Reading an antibody Fv against the UPF0235 protein TPL01_18150

The starting design is an antibody Fv modelled across a largely helical face of the UPF0235 protein TPL01_18150 from Sulfuriferula. All the structures and binding effects here come from computational prediction, and none from a bench experiment.

Target sequence: MALTWFKTSGDSVQLFLHIQPGAKTTEIAGVHGDALKIRIAAAATEGKANAVLRTFIARTLGVSVRCVQIRSGEKGRRKILEIASLDDAAIQKLEQMGSGHGESA

Starting design: VH: QVQLQQSGPEDVKPGASVKISCKASGYSITADDFSFNWVKQSPGKGLEWLAHILNEYIKFYNPSLKSRATLTVDKSSSTVYLELRSLTSEDSSVYYCARNNDEDVTFGMEYWGQGTTVTVSS VL: DIVMTQTPSSLPVSLGDQASISCRSSQSLNVNKDNTQLEWYLQKPGQSPKLLIYKASNRASGVPDRFSGSGSGTDFTLKISRVEAEDLGIYYCFQTVGFSSTFGAGTKLELK

Predicted starting complex, target first:
């Protein structure tokens, strides 16, 4: 199977992420294997890092935070996020995020 | 009623720094409810988006700033700051802060400050 | 960056005319079914910009119903059904899809 850090499934898109909390800035750090690495500028506590992650993804894609759900890995570094009903612009943005267009905090 | 009050005009020399403030009033800020943008307008010119701050952790900058800018927030006073360093005459502009209606940026920038004029002259 | 092309750059009108301003983006602005990230702003002389339209077609609070926004994808239009004196100024479209948000160059609505 070709490996990608995101895939579409029916009406939703799943993101496969590797999270590095406690960083100086919240930013995309590139594709590492089958995941997109994201640095999170928040304390190591899982709740805060998750909240910052959801907000960062929502803002980056232009969707509401409530559309961004953690489906797997809530307590771990490897997470699967699910976002419903994305259209052209958001899909194109996801492709750009994987090709080295980083966001900084 | 939300109001954004910006700091007063700045008259500075090339190479200097300025720090512009934008204070929100009539608005109860909760932890992650900071969606502030900075917008530049040079004399006789159009609008240019500069930066967006959602909170102390999440900030986006226009690459045109070339790492000369820093966004900060003071939650206790509901104030956001834009610091610009290494100023040149091309930085002479009016700088607006603007805020979205909700925590959701998809509703546009409904609230605008009055603008802060920065004049960089040798 | 997403390039926003506004036409015309200047639009002379008589009061009571219908006015139509075009904005074209270099890539789609459709984020999801309910969200096309295109906004319209009016800046009157000596004033801060004011939000008119968000999500391509939604009027902001207090904006008269003579203003309407339409379009999706890459082509957008702002219409004013009957221009009034308080409508004169510069209109900007704005996208929030890209890593940098960008304004169009503006359209000046002015009296003939």
């Amino acid at each position: 199977m070709a490996l990608t850090w995101f895939k579409t499934s029916g009406d939703s898109v799943q993101l496969f992420l590797h999270i590095q909390p406690g960083a100086k800035t919240t930013e995309i750090a590139g594709v590492h294997g089958d995941a997109l690495k994201i640095r999170i500028a928040a304390a190591a506590t899982e709740g805060k890092a998750n909240a910052v992650l959801r907000t960062f993804i929502a803002r980056t894609l232009g969707v509401s935070v409530r559309c961004v759900q953690i489906r797997s890995g809530e307590k771990g570094r490897r997470k699967i996020l699910e976002i419903a009903s994305l259209d052209d612009a958001a899909i194109q943005k996801l492709e750009q995020m994987g090709s080295g267009h980083g966001e900084s905090a | 009623q939300v109001q954004l009050q910006q700091s007063g005009p700045e008259d500075v020399k090339p190479g200097a720094s300025v720090k512009i403030s934008c204070k929100a009033s009539g608005y109860s800020i909760t932890a992650d409810d900071f969606s502030f943008n900075w917008v530049k307008q040079s004399p006789g010119k159009g609008l240019e988006w500069l930066a967006h701050i959602l909170n102390e952790y999440i900030k986006f900058y226009n690459p045109s700033l070339k790492s000369r800018a820093t966004l900060t927030v003071d939650k206790s006073s509901s104030t956001v700051y834009l610091e610009l360093r290494s100023l040149t005459s091309e930085d002479s502009s009016v700088y607006y802060c603007a805020r979205n209606n909700d925590e959701d940026v998809t509703f546009g920038m409904e609230y605008w400050g009055q603008g802060t004029t920065v004049t960089v002259s040798s | 960056d997403i390039v926003m092309t506004q036409t015309p750059s200047s639009l002379p009108v008589s009061l009571g005319d219908q006015a139509s301003i075009s904005c074209r983006s270099s890539q789609s602005l459709n984020v999801n079914k309910d969200n096309t990230q295109l906004e319209w702003y009016l800046q009157k002389p000596g004033q801060s910009p004011k939000l008119l339209i968000y999500k391509a077609s939604n009027r902001a609070s207090g904006v008269p119903d003579r203003f309407s926004g339409s379009g999706s994808g890459t082509d957008f239009t702002l219409k004013i059904s009957r221009v009034e004196a308080e409508d004169l100024g510069i209109y900007y479209c704005f996208q929030t899809v890209g890593f940098s948000s960008t304004f169009g160059a503006g359209t000046k609505l002015e009296l003939k």

Numbering runs sequentially along each chain, with no antibody scheme applied. Binder residues are marked heavy or light; unmarked residues belong to the target.

CDR-H2 lies along a target helix. Heavy Tyr57 fits among Ala41, Ala42, Lys48 and Val52, heavy Ile58 covers Val52, Thr55 and Phe56, and heavy His52, Leu54 and Phe60 gather around Arg59. CDR-H3 reaches the loop at Ser64. On the other side, CDR-L1 makes backbone hydrogen bonds with Asp87 and Ala89, while CDR-L3 rests against the helix carrying Lys93. Each round makes one swap in the parent sequence, meaning the best design so far.

1. We begin in CDR-L3 with light p.Val97Ile, where the valine rests against Ala89 and hydrogen-bonds through its backbone to Lys93. As a result of the swap, predicted affinity rises. Isoleucine keeps the hydrogen bond and now leans on Leu61 instead of Ala89. The extra carbon probably lets it bury more hydrophobic surface. This variant becomes the parent sequence.

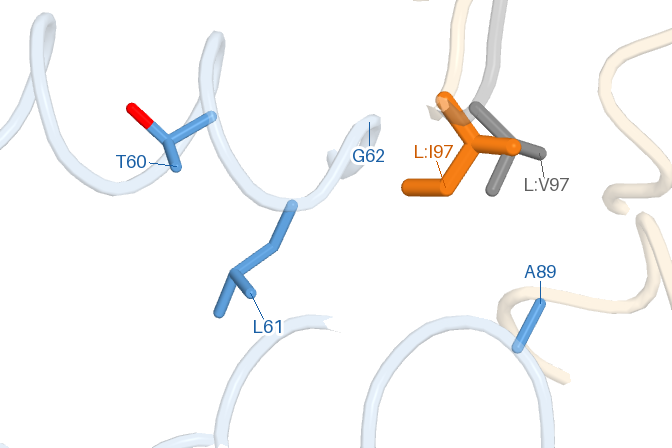
Light p.Val97Ile near Leu61 and Ala89, with the old side chain gray, the new one orange and target residues blue. Each close-up shows one of several predicted models, with close polar atoms joined by dashes; some don't hold up in repeat predictions, and the text doesn't count them.

2. Heavy p.Thr106Ser alters a CDR-H3 threonine that sits against Val63. If the binder takes on this swap, its engagement with the target will likely be severely impaired. Serine holds no lasting contact. Heavy His52 also stops leaning on Arg59, light Ile97 leaves Leu61, and light Ser28 loses a hydrogen bond to Asp88. Serine keeps the hydroxyl but lacks the methyl, so I suspect the methyl is what seats this loop on the valine. Threonine stays.

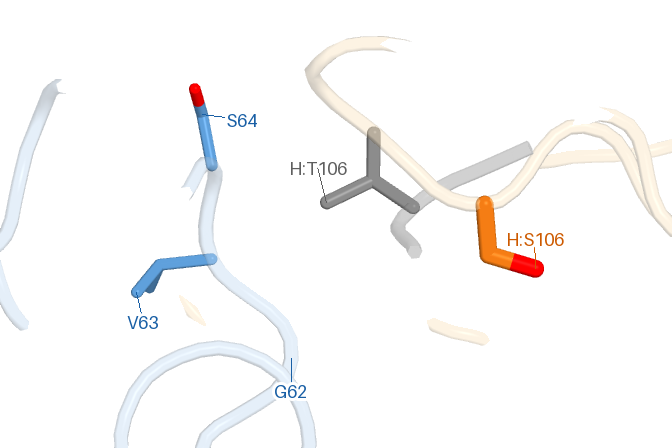
Heavy p.Thr106Ser beside Gly62, Val63 and Ser64.

3. Heavy p.Asp104Leu replaces an aspartate that hydrogen-bonds to Ser64 in the parent sequence. The mutant's modelled binding is greatly diminished, and we keep the aspartate. Leucine only grazes Val63, and a new hydrogen bond from light Gln37 to the Gly62 backbone does not compensate. Although similar in shape, leucine cannot accept a hydrogen bond, which is the likely trouble next to a serine.

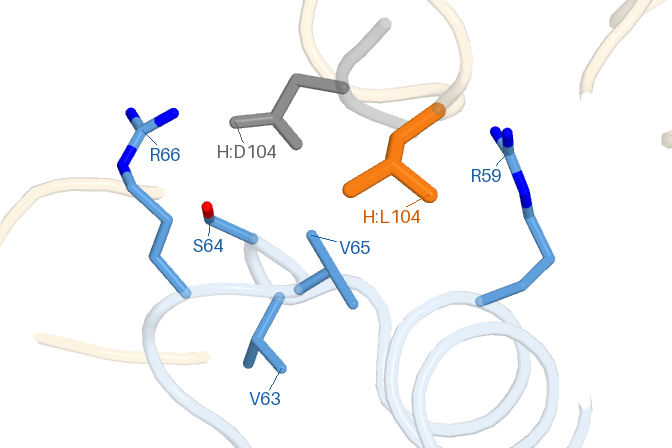
Heavy p.Asp104Leu with Arg59 and the stretch from Val63 to Arg66.

4. Heavy p.Asp32Tyr changes a CDR-H1 residue that just brushes Lys48. In silico, the variant's affinity declines relative to the parent sequence, so it is set aside. The tyrosine finds no consistent partner. Losing a negative charge near the lysine may matter, but so faint a contact is thin evidence.

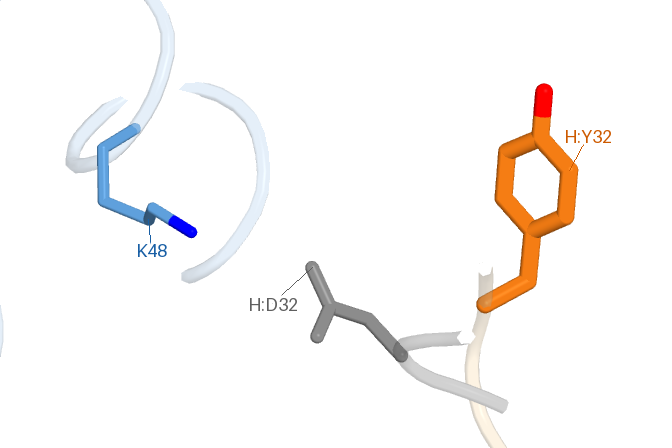
Heavy p.Asp32Tyr and Lys48.

5. Heavy p.Leu54Gln concerns the CDR-H2 leucine lying against Arg59. Given this swap, the binder will likely bind much worse, and the leucine is retained. The prediction no longer settles on a reliable arrangement of the complex, so there are no new contacts to read. Arginine has a long aliphatic stem beneath its charge, and a leucine plausibly covers that better than a polar amide does.

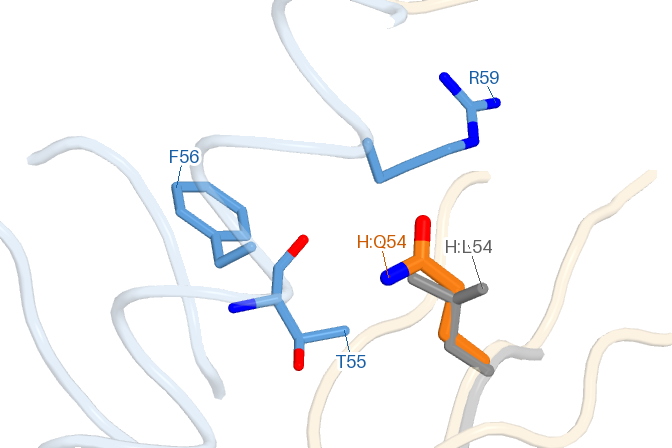
Heavy p.Leu54Gln, overlaid on the parent pose, with Thr55, Phe56 and Arg59.

6. Light p.Leu29Lys exchanges a CDR-L1 leucine that has only glancing contact with Ala89. The swap probably impairs binding heavily and is dropped. Again, the Fv cannot be placed with any certainty. The contacts do not explain a loss this large. A hydrophobic residue here often anchors CDR-L1 into its own domain, so a charge may disturb the loop's shape.

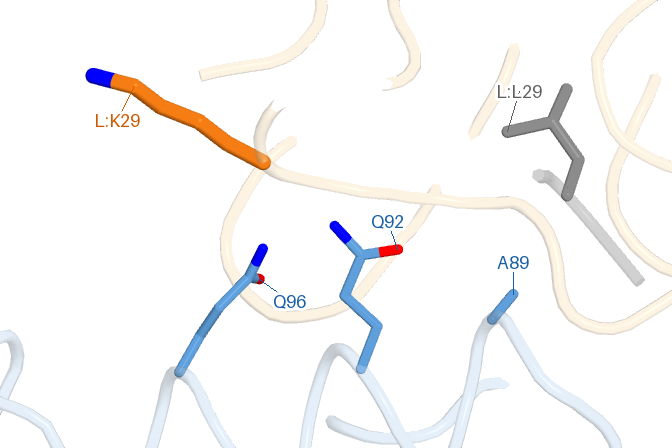
Light p.Leu29Lys, superposed on the parent pose, near Ala89, Gln92 and Gln96.

7. Light p.Gly98Gln adds a side chain where CDR-L3 skims Lys93. With it, a great deal of predicted affinity is lost, and no trustworthy binding geometry emerges. The glycine sits between light Ile97 and Phe99, both of which engage the target. My guess is that the turn needs either its backbone freedom or its small size. Glycine remains.

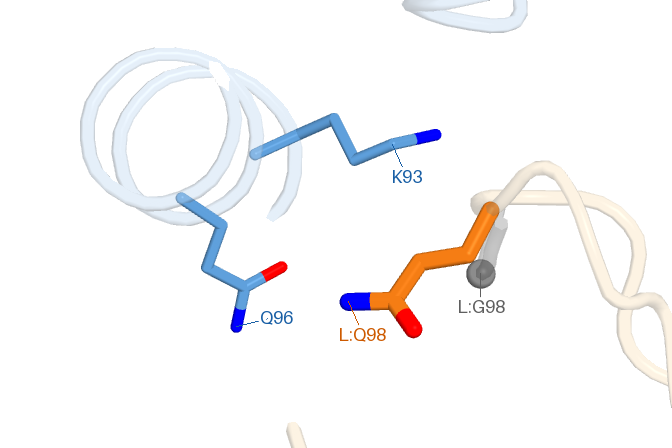
Light p.Gly98Gln, placed on the parent pose, beside Lys93 and Gln96.

8. Heavy p.Thr106Asn returns to the threonine against Val63. Engagement with the target is expected to be badly impaired, and the variant is discarded. Its docking is too uncertain to interpret. Serine and asparagine are both polar, and neither has threonine's beta-branched methyl, which strengthens the inference that Val63 needs a compact nonpolar contact.

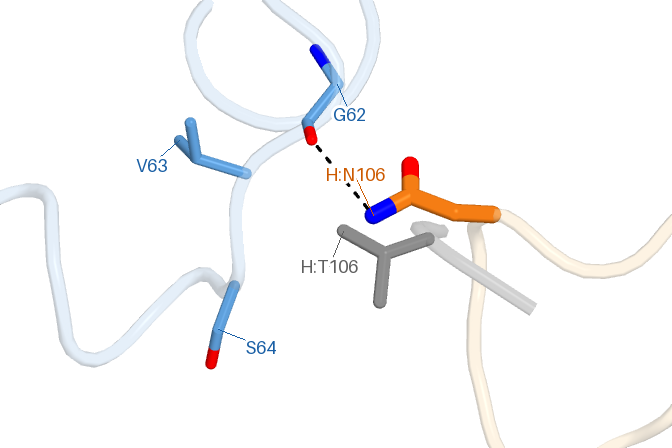
Heavy p.Thr106Asn with Gly62, Val63 and Ser64.

9. Light p.Asn32Gln lengthens a CDR-L1 side chain that hovers near Val63, Cys67 and the stretch from Ala84 to Asp87. The mutant shows enhanced binding in the prediction. Glutamine lies against Val63 and Leu86 and hydrogen-bonds to the Ala84 backbone, although light Val31 gives up contact with Gly62. The added methylene seems to bring the amide within reach of the backbone while supplying some nonpolar surface. The parent sequence now carries both light Ile97 and light Gln32.

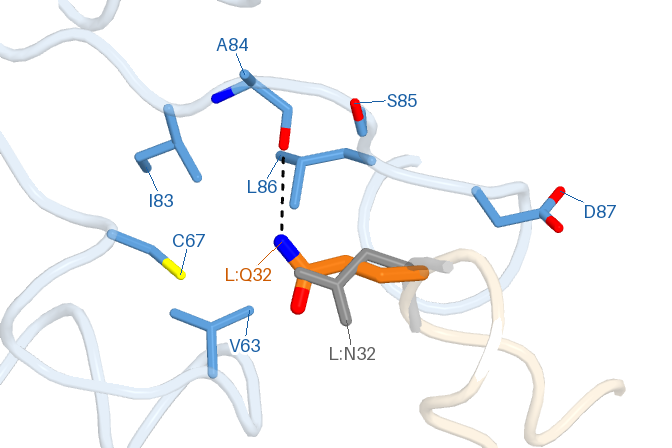
Light p.Asn32Gln among Val63, Cys67 and residues Ile83 to Asp87.

10. Light p.Phe99His swaps a CDR-L3 ring nestled among Lys93, Gln96, Met97 and His101. Computed affinity falls far below that of the parent sequence, which stands. Histidine is left with a marginal contact to Arg59. Light Ile97 loses both Leu61 and its bond to Lys93, and light Gln27 comes off Gln92, while light Gln32 picks up Ser85. A smaller, more polar ring apparently cannot hold this site, and the binder shifts.

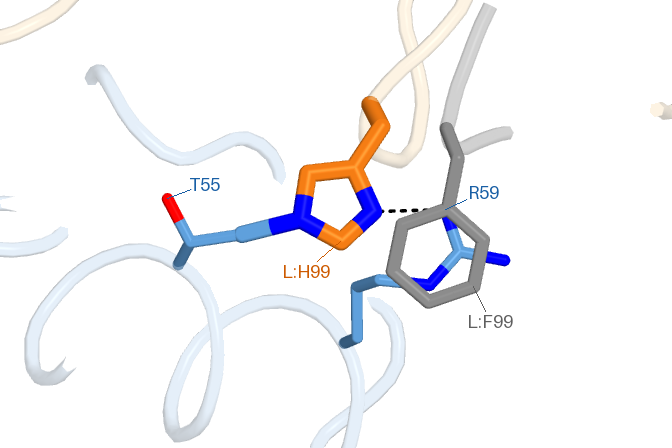
Light p.Phe99His near Thr55 and Arg59, with the parent binder superposed on the variant's pose.

11. Heavy p.Glu103Trp changes a CDR-H3 glutamate that has no regular partner on the target. Given this swap, the binder will likely bind about as before. Tryptophan does reach Val65, but perhaps a contact at the rim buries too little to count. The parent sequence is unchanged.

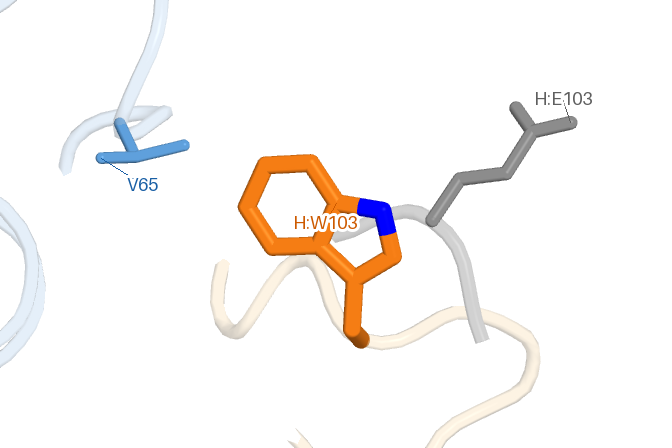
Heavy p.Glu103Trp and Val65, with the parent binder overlaid on the variant's pose.

12. Light p.Gln32His revisits the glutamine that touches Val63 and Leu86 and bonds to the Ala84 backbone. This probably impairs binding, so glutamine stays. Histidine rests on Ser85 instead. Light Lys33 gains a backbone hydrogen bond with Ser85, and light Val31 meets Gly62 and Val63, but light Ile97 loses Leu61 and light Phe99 loses Gln96 and His101. Like the shorter asparagine, the rigid ring seems unable to match glutamine's reach, and here the adjustment appears to cost CDR-L3 some grip.

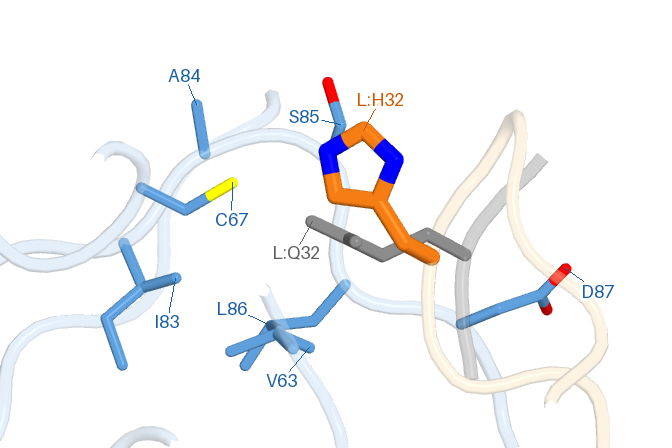
Light p.Gln32His with Val63, Cys67 and the segment from Ile83 to Asp87.

13. Light p.Ile97Phe enlarges the residue that contacts Leu61 and Lys93. Predicted affinity is neither appreciably gained nor lost. Phenylalanine keeps the backbone bond to Lys93 and lies against Ala89, Ala90 and Lys93, leaving Leu61. Meanwhile, light Gln27 lets go of Gln92 and light Ser28 of Asp88. The site seems to accept more than one hydrophobe larger than valine, with the ring's gains offset in CDR-L1. We continue with isoleucine.

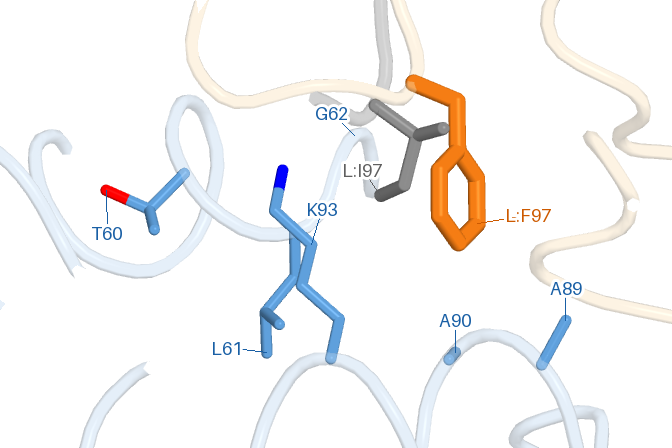
Light p.Ile97Phe among Leu61, Ala89, Ala90 and Lys93.

14. Light p.Ser28Lys replaces the serine hydrogen-bonded to Asp88. If the binder takes it on, engagement will likely stay about the same. Lysine lies along Asp88 and forms a salt bridge. Light Asn30 trades packing against Asp87 for a hydrogen bond, and light Val31 picks up Ala89 and Ala90. A salt bridge pays for displacing water and restraining a long side chain, so it may be worth no more than the bond it replaces. Serine is kept.

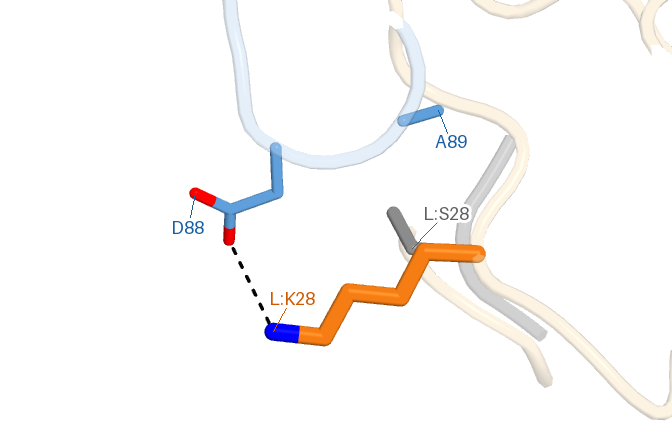
Light p.Ser28Lys beside Asp88 and Ala89.

15. Light p.Asn35Asp puts a charge on the CDR-L1 residue that hydrogen-bonds to the Gly62 backbone. The mutant's predicted binding is diminished, and asparagine stays. Aspartate makes no sustained contact. Heavy Asp33 gains a hydrogen bond to Thr55 and light Val31 meets Gly62 and Val63, but light Ile97 loses Leu61 and its Lys93 bond, and light Phe99 leaves Gln96. The asparagine presumably donates to a backbone carbonyl, which a carboxylate cannot do.

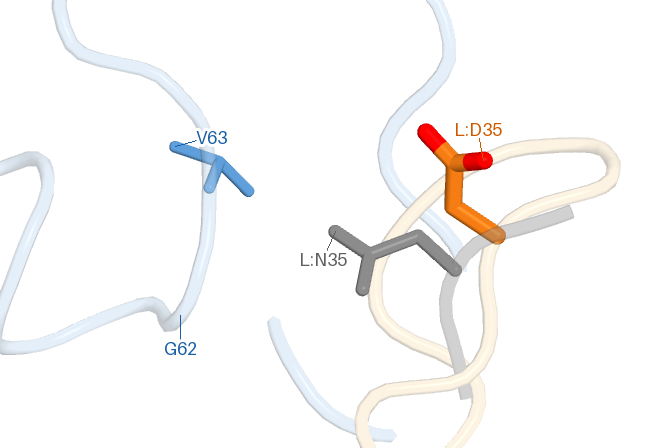
Light p.Asn35Asp next to Gly62 and Val63.

The best design overall comes from round 9 and carries light p.Asn32Gln + p.Val97Ile, with the heavy chain unchanged. It is predicted to bind far better than the starting design, and its interface is modelled with confidence.

Final design: VH: QVQLQQSGPEDVKPGASVKISCKASGYSITADDFSFNWVKQSPGKGLEWLAHILNEYIKFYNPSLKSRATLTVDKSSSTVYLELRSLTSEDSSVYYCARNNDEDVTFGMEYWGQGTTVTVSS VL: DIVMTQTPSSLPVSLGDQASISCRSSQSLNVQKDNTQLEWYLQKPGQSPKLLIYKASNRASGVPDRFSGSGSGTDFTLKISRVEAEDLGIYYCFQTIGFSSTFGAGTKLELK

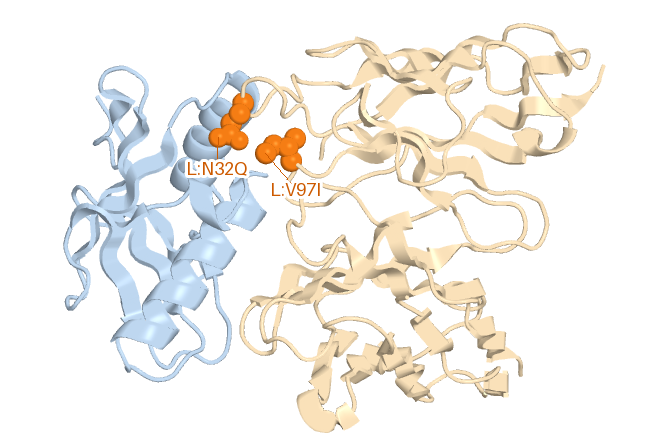
The whole final complex, with the target pale blue, the binder pale orange and side chains that differ from the start shown as orange spheres.

For this target, the predictions favor hydrophobic cover on the helices and well-placed polar groups at the loops. In the heavy chain, that means leucine at 54 against Arg59, a hydrogen-bond acceptor such as aspartate at 104 by Ser64, and threonine at 106 on Val63. Heavy His52, Tyr57, Ile58 and Phe60 also carry the modelled interface, though none was varied. In the light chain, the preference is for isoleucine or phenylalanine at 97, phenylalanine at 99 over Lys93 to His101, glutamine at 32 reaching the Ala84 backbone, and a neutral amide at 35 facing Gly62.

The predictions argue against making heavy Leu54 or light Phe99 more polar, removing the methyl of heavy Thr106, or putting a charge at light 29 or 35. They also favor leaving light Gly98 and heavy Asp32 alone, slight as their contacts are. Heavy 103 and light 28 tolerate the swaps tried, but their new contacts bring no clear gain in predicted affinity.